Mutating a minibinder against sigma-70

The target is RNA polymerase subunit sigma-70 from Bacteroidota, or possibly one domain of it. Sigma factors direct bacterial RNA polymerase to promoters.

Target sequence: MIENGLKKRFLELVNQHKVIIHKISRIYGDTPEDREDLFQEILLNLWKGYPSFRGESKFSTWLYRITLNTCITLYRKKSRSPKTDSISDQHRVIPDDINIVGNGEELRLLYSAIDKLDKLEKAIIILYLEEKSYEEIAEIVGITPNHTGVKISRIREKLRKYFKNENT

The site is a mostly helical surface where hydrophobic side chains lie among charged ones. The starting design is a 74-residue minibinder that meets it with helices 1 and 3.

Starting sequence: SPMLIILFDKADGMKEKFEMRAAATKDEEKRRKAEELLKEVKKLLEKAEEEGYEDLELFRETYKILKEIERILN

The two are predicted to dock like this:
Amino acid sequence: MIENGLKKRFLELVNQHKVIIHKISRIYGDTPEDREDLFQEILLNLWKGYPSFRGESKFSTWLYRITLNTCITLYRKKSRSPKTDSISDQHRVIPDDINIVGNGEELRLLYSAIDKLDKLEKAIIILYLEEKSYEEIAEIVGITPNHTGVKISRIREKLRKYFKNENT
Amino acid sequence: SPMLIILFDKADGMKEKFEMRAAATKDEEKRRKAEELLKEVKKLLEKAEEEGYEDLELFRETYKILKEIERILN
Repeated sequence: MIENGLKKRFLELVNQHKVIIHKISRIYGDTPEDREDLFQEILLNLWKGYPSFRGESKFSTWLYRITLNTCITLYRKKSRSPKTDSISDQHRVIPDDINIVGNGEELRLLYSAIDKLDKLEKAIIILYLEEKSYEEIAEIVGITPNHTGVKISRIREKLRKYFKNENT
Repeated sequence: SPMLIILFDKADGMKEKFEMRAAATKDEEKRRKAEELLKEVKKLLEKAEEEGYEDLELFRETYKILKEIERILN
């Protein structure tokens, strides 16, 4: 009864951004069940914060901040299984975006690379791949724009080292 | 393209891995074949950097050669 209009507006905004919420959940979640749990927790945290959102930033910026913070908070490193080139990793579900650039191999390789990064590095590279400016990335993750460029360079170097040392 | 930048980072890491494996390979014919292909990979990676990482077909060509090197060294 109360805030039916507020809830309706919230659900409209979330529906406009659900694809990116799902993409982020797939990167941080290991199983379909984990991903569903992440998605539900993200929605809960977005709803909890929505009455306080005052439009001081773009809604998408605020949404990314809540989404990534939720995933980082719940993320656990998968220390009990190999994090590299297992056949199961090569067959991980690729996001359902229409893939114009090929047969999905490039997307598979991309997501296997991201999987090797730690939780903060995942957030930075996700935003980079979403073509956010360094200023936007800095605002979302809570660093300076100068540091964003340095961190992206360091993440790229980390990936090269991982791929050099990969047991495949 | 941020996607291609990351993909070429993977290719660069694979090149370095295979350089190390080729150097450790006892079979001289396999080592020579792998090293010749690694020189071609190096040229393609330099071209990708010069072009600003915008050419998906260049990545596909580079990756194909890297997979061939992997087959030779296995």

The site's hydrophobic part includes target Leu109, Leu110, Ile125, Tyr128, Leu129, Leu159 and Phe163. Target Glu105 and Glu106 supply negative charge, while Arg156, Arg160 and Lys164 form a positive stretch.

Every structure and every effect on binding described here is computed, not measured. Each trial mutates the baseline, meaning the best binder so far, and is compared with it.

1. What happens when Met3 to Val is combined with Leu7 to Tyr? In helix 1, Met3 grazes target Leu107, Leu110 and Leu129, while Leu7 rests against target Glu106 and Leu109. The pair ranks far worse and is dropped. The binder cannot be placed reliably, so its new contacts are unknown. A tyrosine ring may be too bulky here, but either mutation could be responsible.

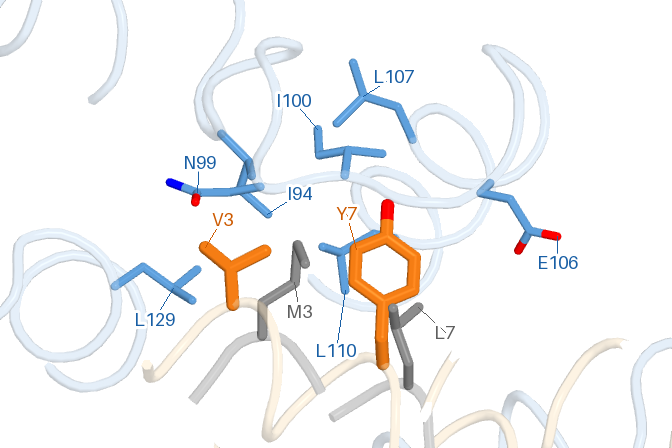
Met3 to Val and Leu7 to Tyr, with old side chains in gray, new ones in orange and target residues, including Glu106, Leu107, Leu110 and Leu129, in blue. The close-ups each come from a single predicted structure, whose polar contacts are dashed; the text counts only contacts that most of the models share.

2. How do Met3 to Glu and Leu7 to Val fare? These replace the same light contact with the target's leucines and the same packing against its Glu106 and Leu109. The design underperforms heavily in silico and is discarded. Again no dependable binding arrangement emerges. A negative charge may be unwelcome beside the leucines, or valine may be too short to fill the space, and the trial does not separate these explanations.

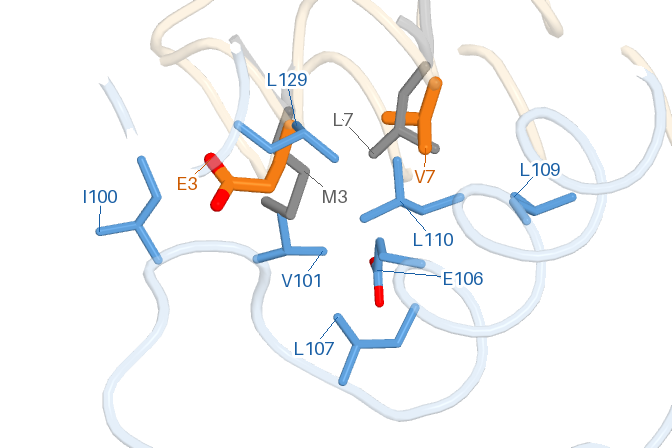
Met3 to Glu and Leu7 to Val, near target Glu106, Leu109, Leu110 and Leu129.

3. What does Glu70 to Gln do? Glu70, in helix 3, only brushes target Thr168. Removing its charge is predicted to be tolerated, with no real gain, so the baseline stays. Gln70 has no consistent partner, while binder Tyr63 picks up contact with target Glu105. Position 70 probably lies too far out to matter much.

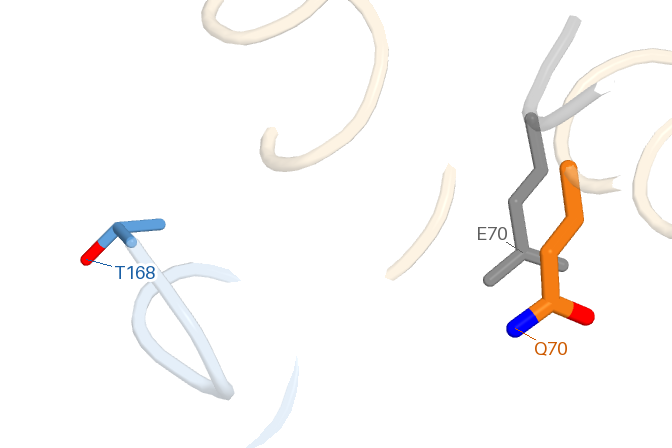
Glu70 to Gln, shown with target Thr168.

4. What is the effect of Ile6 to Thr? Ile6, in helix 1, nestles against target Leu110, Ile125 and Leu159. The mutation is predicted to weaken binding greatly and is not kept. The binder's placement becomes uncertain. Threonine retains the branched shape but is smaller and polar, so it probably leaves a gap and puts a hydroxyl among side chains that cannot hydrogen-bond to it.

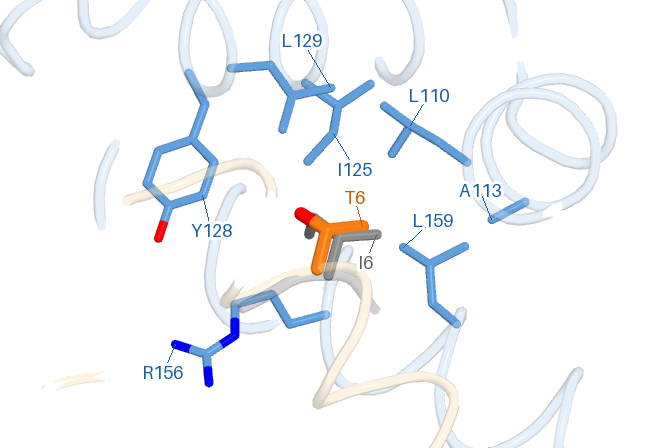
Ile6 to Thr, among target Leu110, Ile125, Tyr128 and Leu159.

5. How does Glu70 to Asn compare with the baseline? This shortens and neutralizes the helix 3 residue that skims target Thr168. It ranks about the same and is not adopted. Asn70 keeps that faint contact, and binder Lys67 gains a salt bridge to target Glu105. The result suggests that neither length nor charge counts for much at position 70.

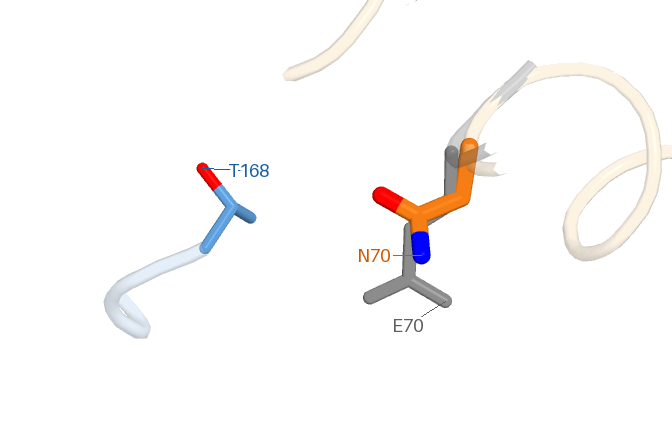
Glu70 to Asn, shown with target Thr168.

6. What follows from Leu56 to Ile? Leu56, in helix 3, lies against target Glu106. The variant is predicted to bind worse, so leucine stays. There is no trustworthy model of the new contacts. Isoleucine branches closer to the backbone, which may suit this helical position less well or limit its reach toward the target.

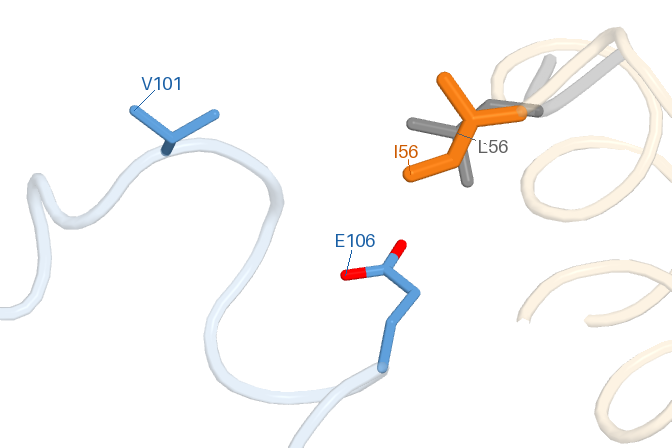
Leu56 to Ile, beside target Val101 and Glu106.

7. What happens when Arg21 to Glu reverses a charge in helix 1? Arg21 makes only glancing contact with target Thr168. The design ranks worse and is set aside. Glu21 brushes target Asn167 instead, binder Tyr63 gains contact with target Glu105, and binder Asp12 loses its salt bridge to target Arg160. A longer-range electrostatic effect is possible, but these contacts do not clearly explain the result.

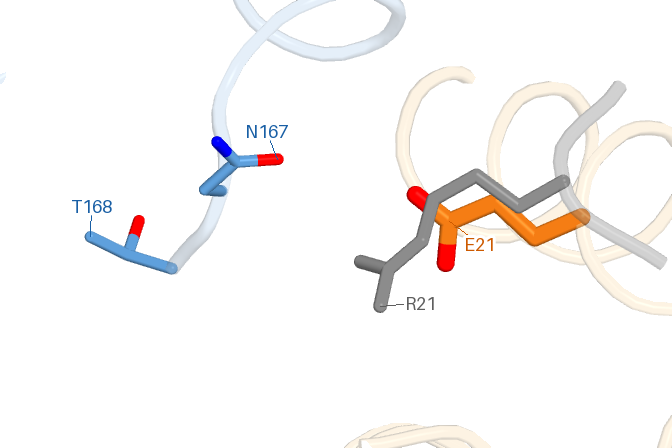
Arg21 to Glu, near target Asn167 and Thr168.

8. What comes of pairing Lys10 to Gln with Arg60 to Met? Lys10, in helix 1, lies across target Leu109 and Phe163 and forms a salt bridge with target Glu166. Arg60, in helix 3, forms one with target Glu106. The combination is predicted to be very damaging and is rejected. No reliable complex results. Both replacements are uncharged, so lost salt bridges are a plausible cause, though the two need not matter equally.

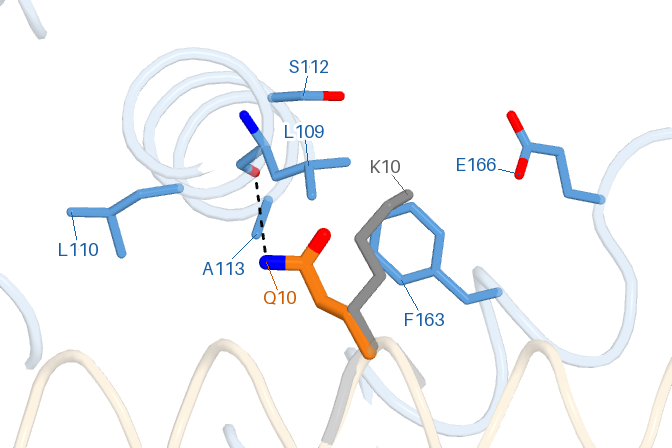
Lys10 to Gln, with target Leu109, Phe163 and Glu166.

9. How does Arg60 to Lys fare? This keeps the positive charge that helix 3 presents to target Glu106. The variant ranks far worse, and arginine stays. The binder no longer has a well-defined position on the target. Charge alone is apparently insufficient, and arginine's longer reach and flat guanidinium group, which can make paired hydrogen bonds to a carboxylate, may be what matters.

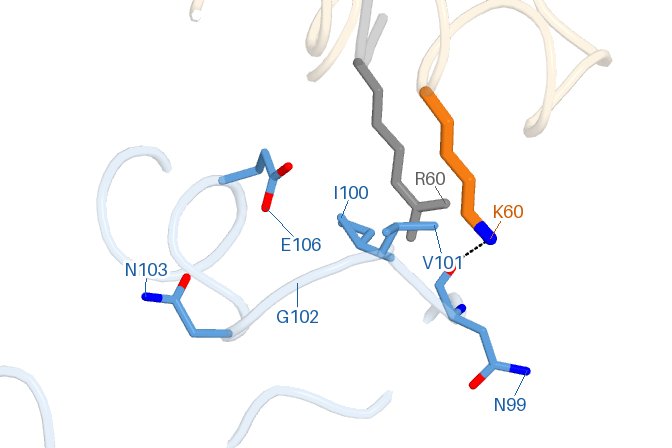
Arg60 to Lys, with target Val101, Gly102, Asn103 and Glu106.

10. What does Ile5 to Gln change? Ile5, in helix 1, leans on target Arg156. The design ranks about level with the baseline, which is retained. Gln5 preserves the packing and adds hydrogen bonds to target Tyr128 and Arg156. Those bonds may only repay the cost of taking polar groups out of water.

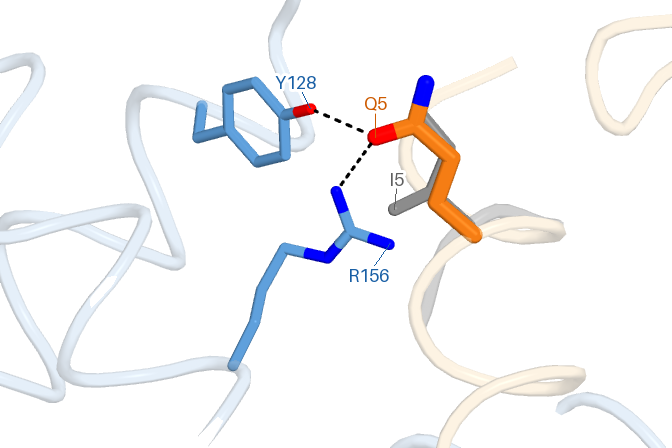
Ile5 to Gln, beside target Tyr128 and Arg156.

11. What is the effect of Met3 to Arg? Met3, early in helix 1, lightly touches target Leu107, Leu110 and Leu129. The mutation is predicted to strengthen binding greatly, and this design becomes the baseline. Arg3 settles against target Leu110 and Leu129 and forms a salt bridge with target Glu130, despite the nearby positive charge of target Lys23. Binder Ile6 gains contact with target Arg156, while binder Asp12 loses its bridge to target Arg160. Arginine's long stem probably covers the leucines while its tip reaches more polar surroundings.

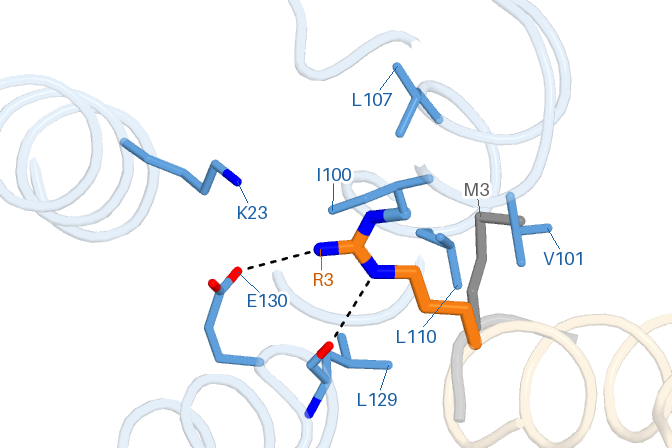
Met3 to Arg, with target Lys23, Leu110, Leu129 and Glu130.

12. What does Tyr63 to Leu do? In the baseline, Tyr63 of helix 3 hydrogen-bonds to target Glu105 and rests on target Leu109. The variant underperforms in silico and is dropped. Leu63 scarcely reaches either partner, although binder Lys67 gains a salt bridge to target Glu105. Losing the ring's packing and the hydroxyl's hydrogen bond probably costs more than that bridge returns in this design.

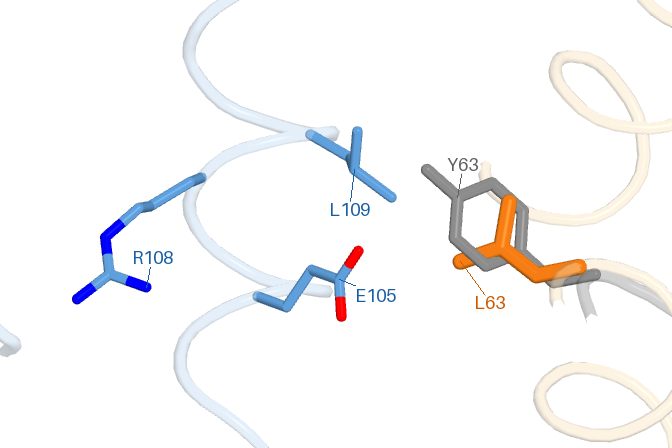
Tyr63 to Leu, facing target Glu105, Arg108 and Leu109.

13. What if Tyr63 to Leu comes with Glu70 to Gln? In helix 3, Tyr63 engages target Glu105 and Leu109, and Glu70 grazes target Thr168. The pair is predicted to bind worse, and neither mutation is kept. Leu63 does pack against both of tyrosine's partners here, Gln70 still grazes Thr168, and binder Lys67 again pairs with target Glu105. Since Leu63 also ranks worse alone, the missing tyrosine is the likelier cause.

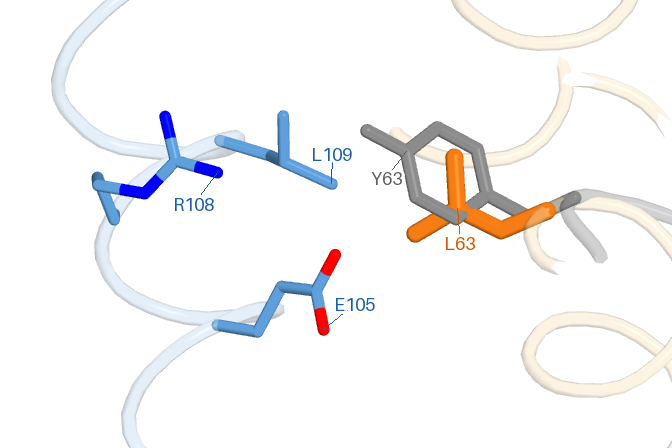
Tyr63 to Leu, shown with target Glu105, Arg108 and Leu109.

14. How do Leu4 to Ile and Lys10 to Ile fare together? In helix 1, Leu4 has no lasting contact with the target, while Lys10 lies on target Leu109 and Phe163 and pairs with target Glu166. The design outperforms the baseline by a wide margin in silico, and both mutations are carried forward. Ile4 still lacks a steady partner. Ile10 keeps the hydrophobic contacts without the salt bridge, and binder Lys17 loses its hydrogen bond to the backbone of target Glu166. A fully nonpolar side chain plausibly suits Leu109 and Phe163 better, but neither mutation is tested alone.

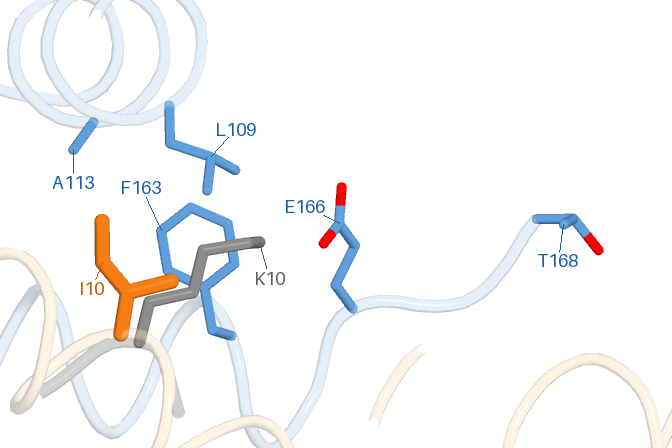
Lys10 to Ile, with target Leu109, Ala113, Phe163 and Glu166.

15. What happens with Asp9 to Tyr and Lys17 to Val? In helix 1, Asp9 forms salt bridges with target Arg156 and Arg160, and Lys17 lies against target Lys164. The pair ranks far worse and is discarded. Tyr9 touches both arginines without pairing with their charges, and Val17 meets target Phe163 and Lys164. Binder Ile10 shifts from target Phe163 to Leu159, while binder Met14 and Phe18 take up contact with Phe163. Binder Leu7 and Glu16 lose their packing against target Leu110 and Lys164, respectively. The lost salt bridges may be to blame, though either mutation could drive this rearrangement.

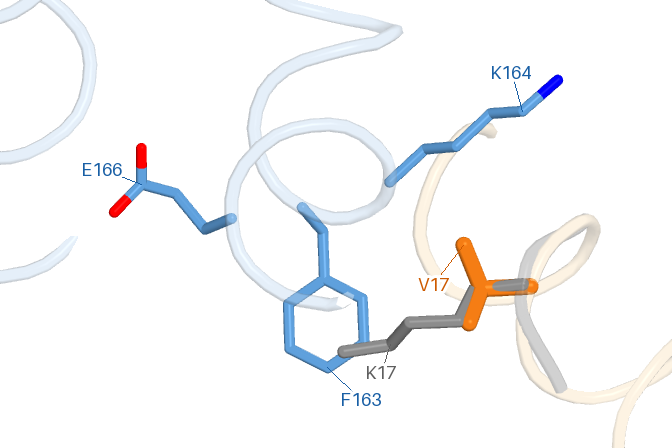
Lys17 to Val, near target Phe163, Lys164 and Glu166.

16. What results from Asp9 to Glu plus Tyr63 to Leu? Asp9, in helix 1, pairs with target Arg156 and Arg160, while Tyr63, in helix 3, hydrogen-bonds to target Glu105 and packs against it and Leu109. The combination is predicted to be tolerated, ranking about the same, and the baseline stands. Glu9 keeps both salt bridges and lies against both arginines, and Leu63 keeps the packing without the hydrogen bond. Binder Met14 gains contact with target Phe163, and binder Lys67 bridges to target Glu105. Glutamate may offset the loss of tyrosine, or tyrosine may matter less in this baseline.

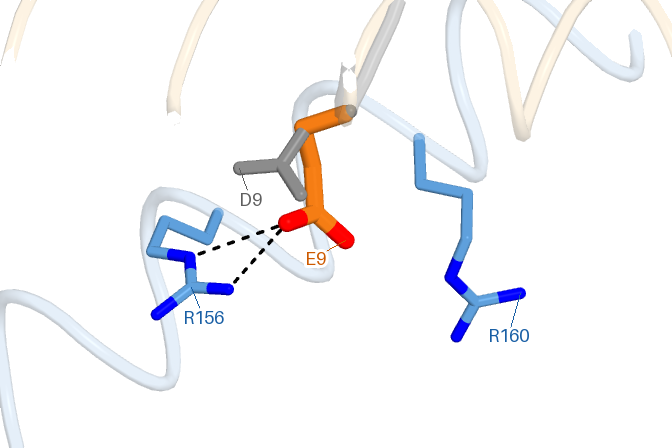
Asp9 to Glu, with target Arg156 and Arg160.

17. What do Arg3 to Met and Leu56 to Arg do together? In the current baseline, Arg3 of helix 1 rests on target Leu110 and no longer shows its bridge to target Glu130, while Leu56 of helix 3 just reaches target Glu106. Predicted binding is about unchanged, and the pair is not adopted. Met3 also rests on Leu110, Arg56 packs against Glu106 and forms a salt bridge with it, and binder Leu7 loses contact with Leu110. The new bridge may make up for giving up Arg3, but the two effects cannot be separated.

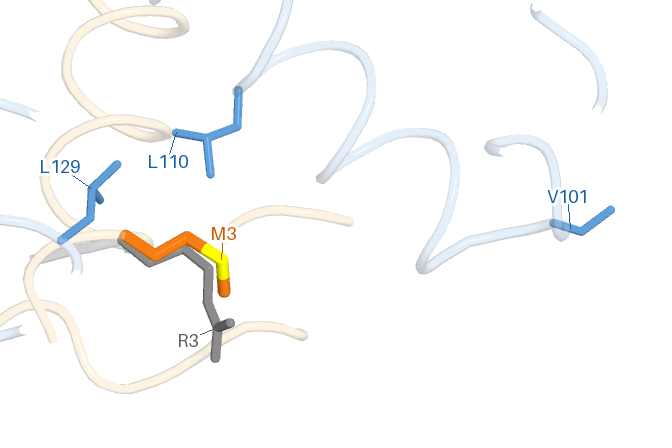
Arg3 to Met, with target Val101, Leu110 and Leu129.

The best design overall comes from trial 14 and carries Met3 to Arg, Leu4 to Ile and Lys10 to Ile. It is predicted to bind far better than the starting design, and its interface is modelled with confidence.

Final sequence: SPRIIILFDIADGMKEKFEMRAAATKDEEKRRKAEELLKEVKKLLEKAEEEGYEDLELFRETYKILKEIERILN

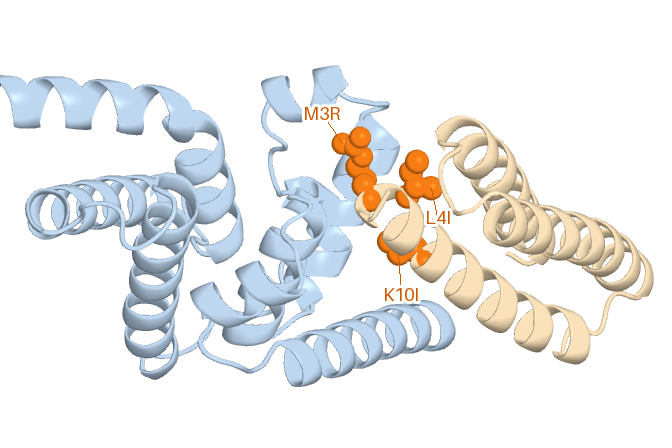
The whole final complex, with the target in pale blue, the binder in pale orange and the side chains that differ from the start as orange spheres.

What does this target want from a binder? The predictions favor a helix 1 that lays nonpolar side chains on the hydrophobic patch, with Ile6 against target Leu110, Ile125 and Tyr128, Leu7 against target Leu110, and Ile10 against target Leu109 and Phe163. The gain with Ile10 is seen only alongside Ile4. They also favor arginine at binder position 3, whose long stem reaches the same patch, and an acidic residue at position 9 facing target Arg156 and Arg160.

On helix 3, the predictions favor Arg60 opposite target Glu106 and, less strictly, Tyr63 against target Glu105 and Leu109. There is more freedom at binder positions 5 and 70, which accept neutral amides with little predicted change.

The single mutations that the predictions argue against are a small polar threonine at position 6 and lysine at 60 above all, followed by isoleucine at 56, glutamate at 21 and leucine at 63. Pairs that replace Leu7 or remove the acid at position 9 also rank far worse, although the accompanying mutation may be responsible in each case.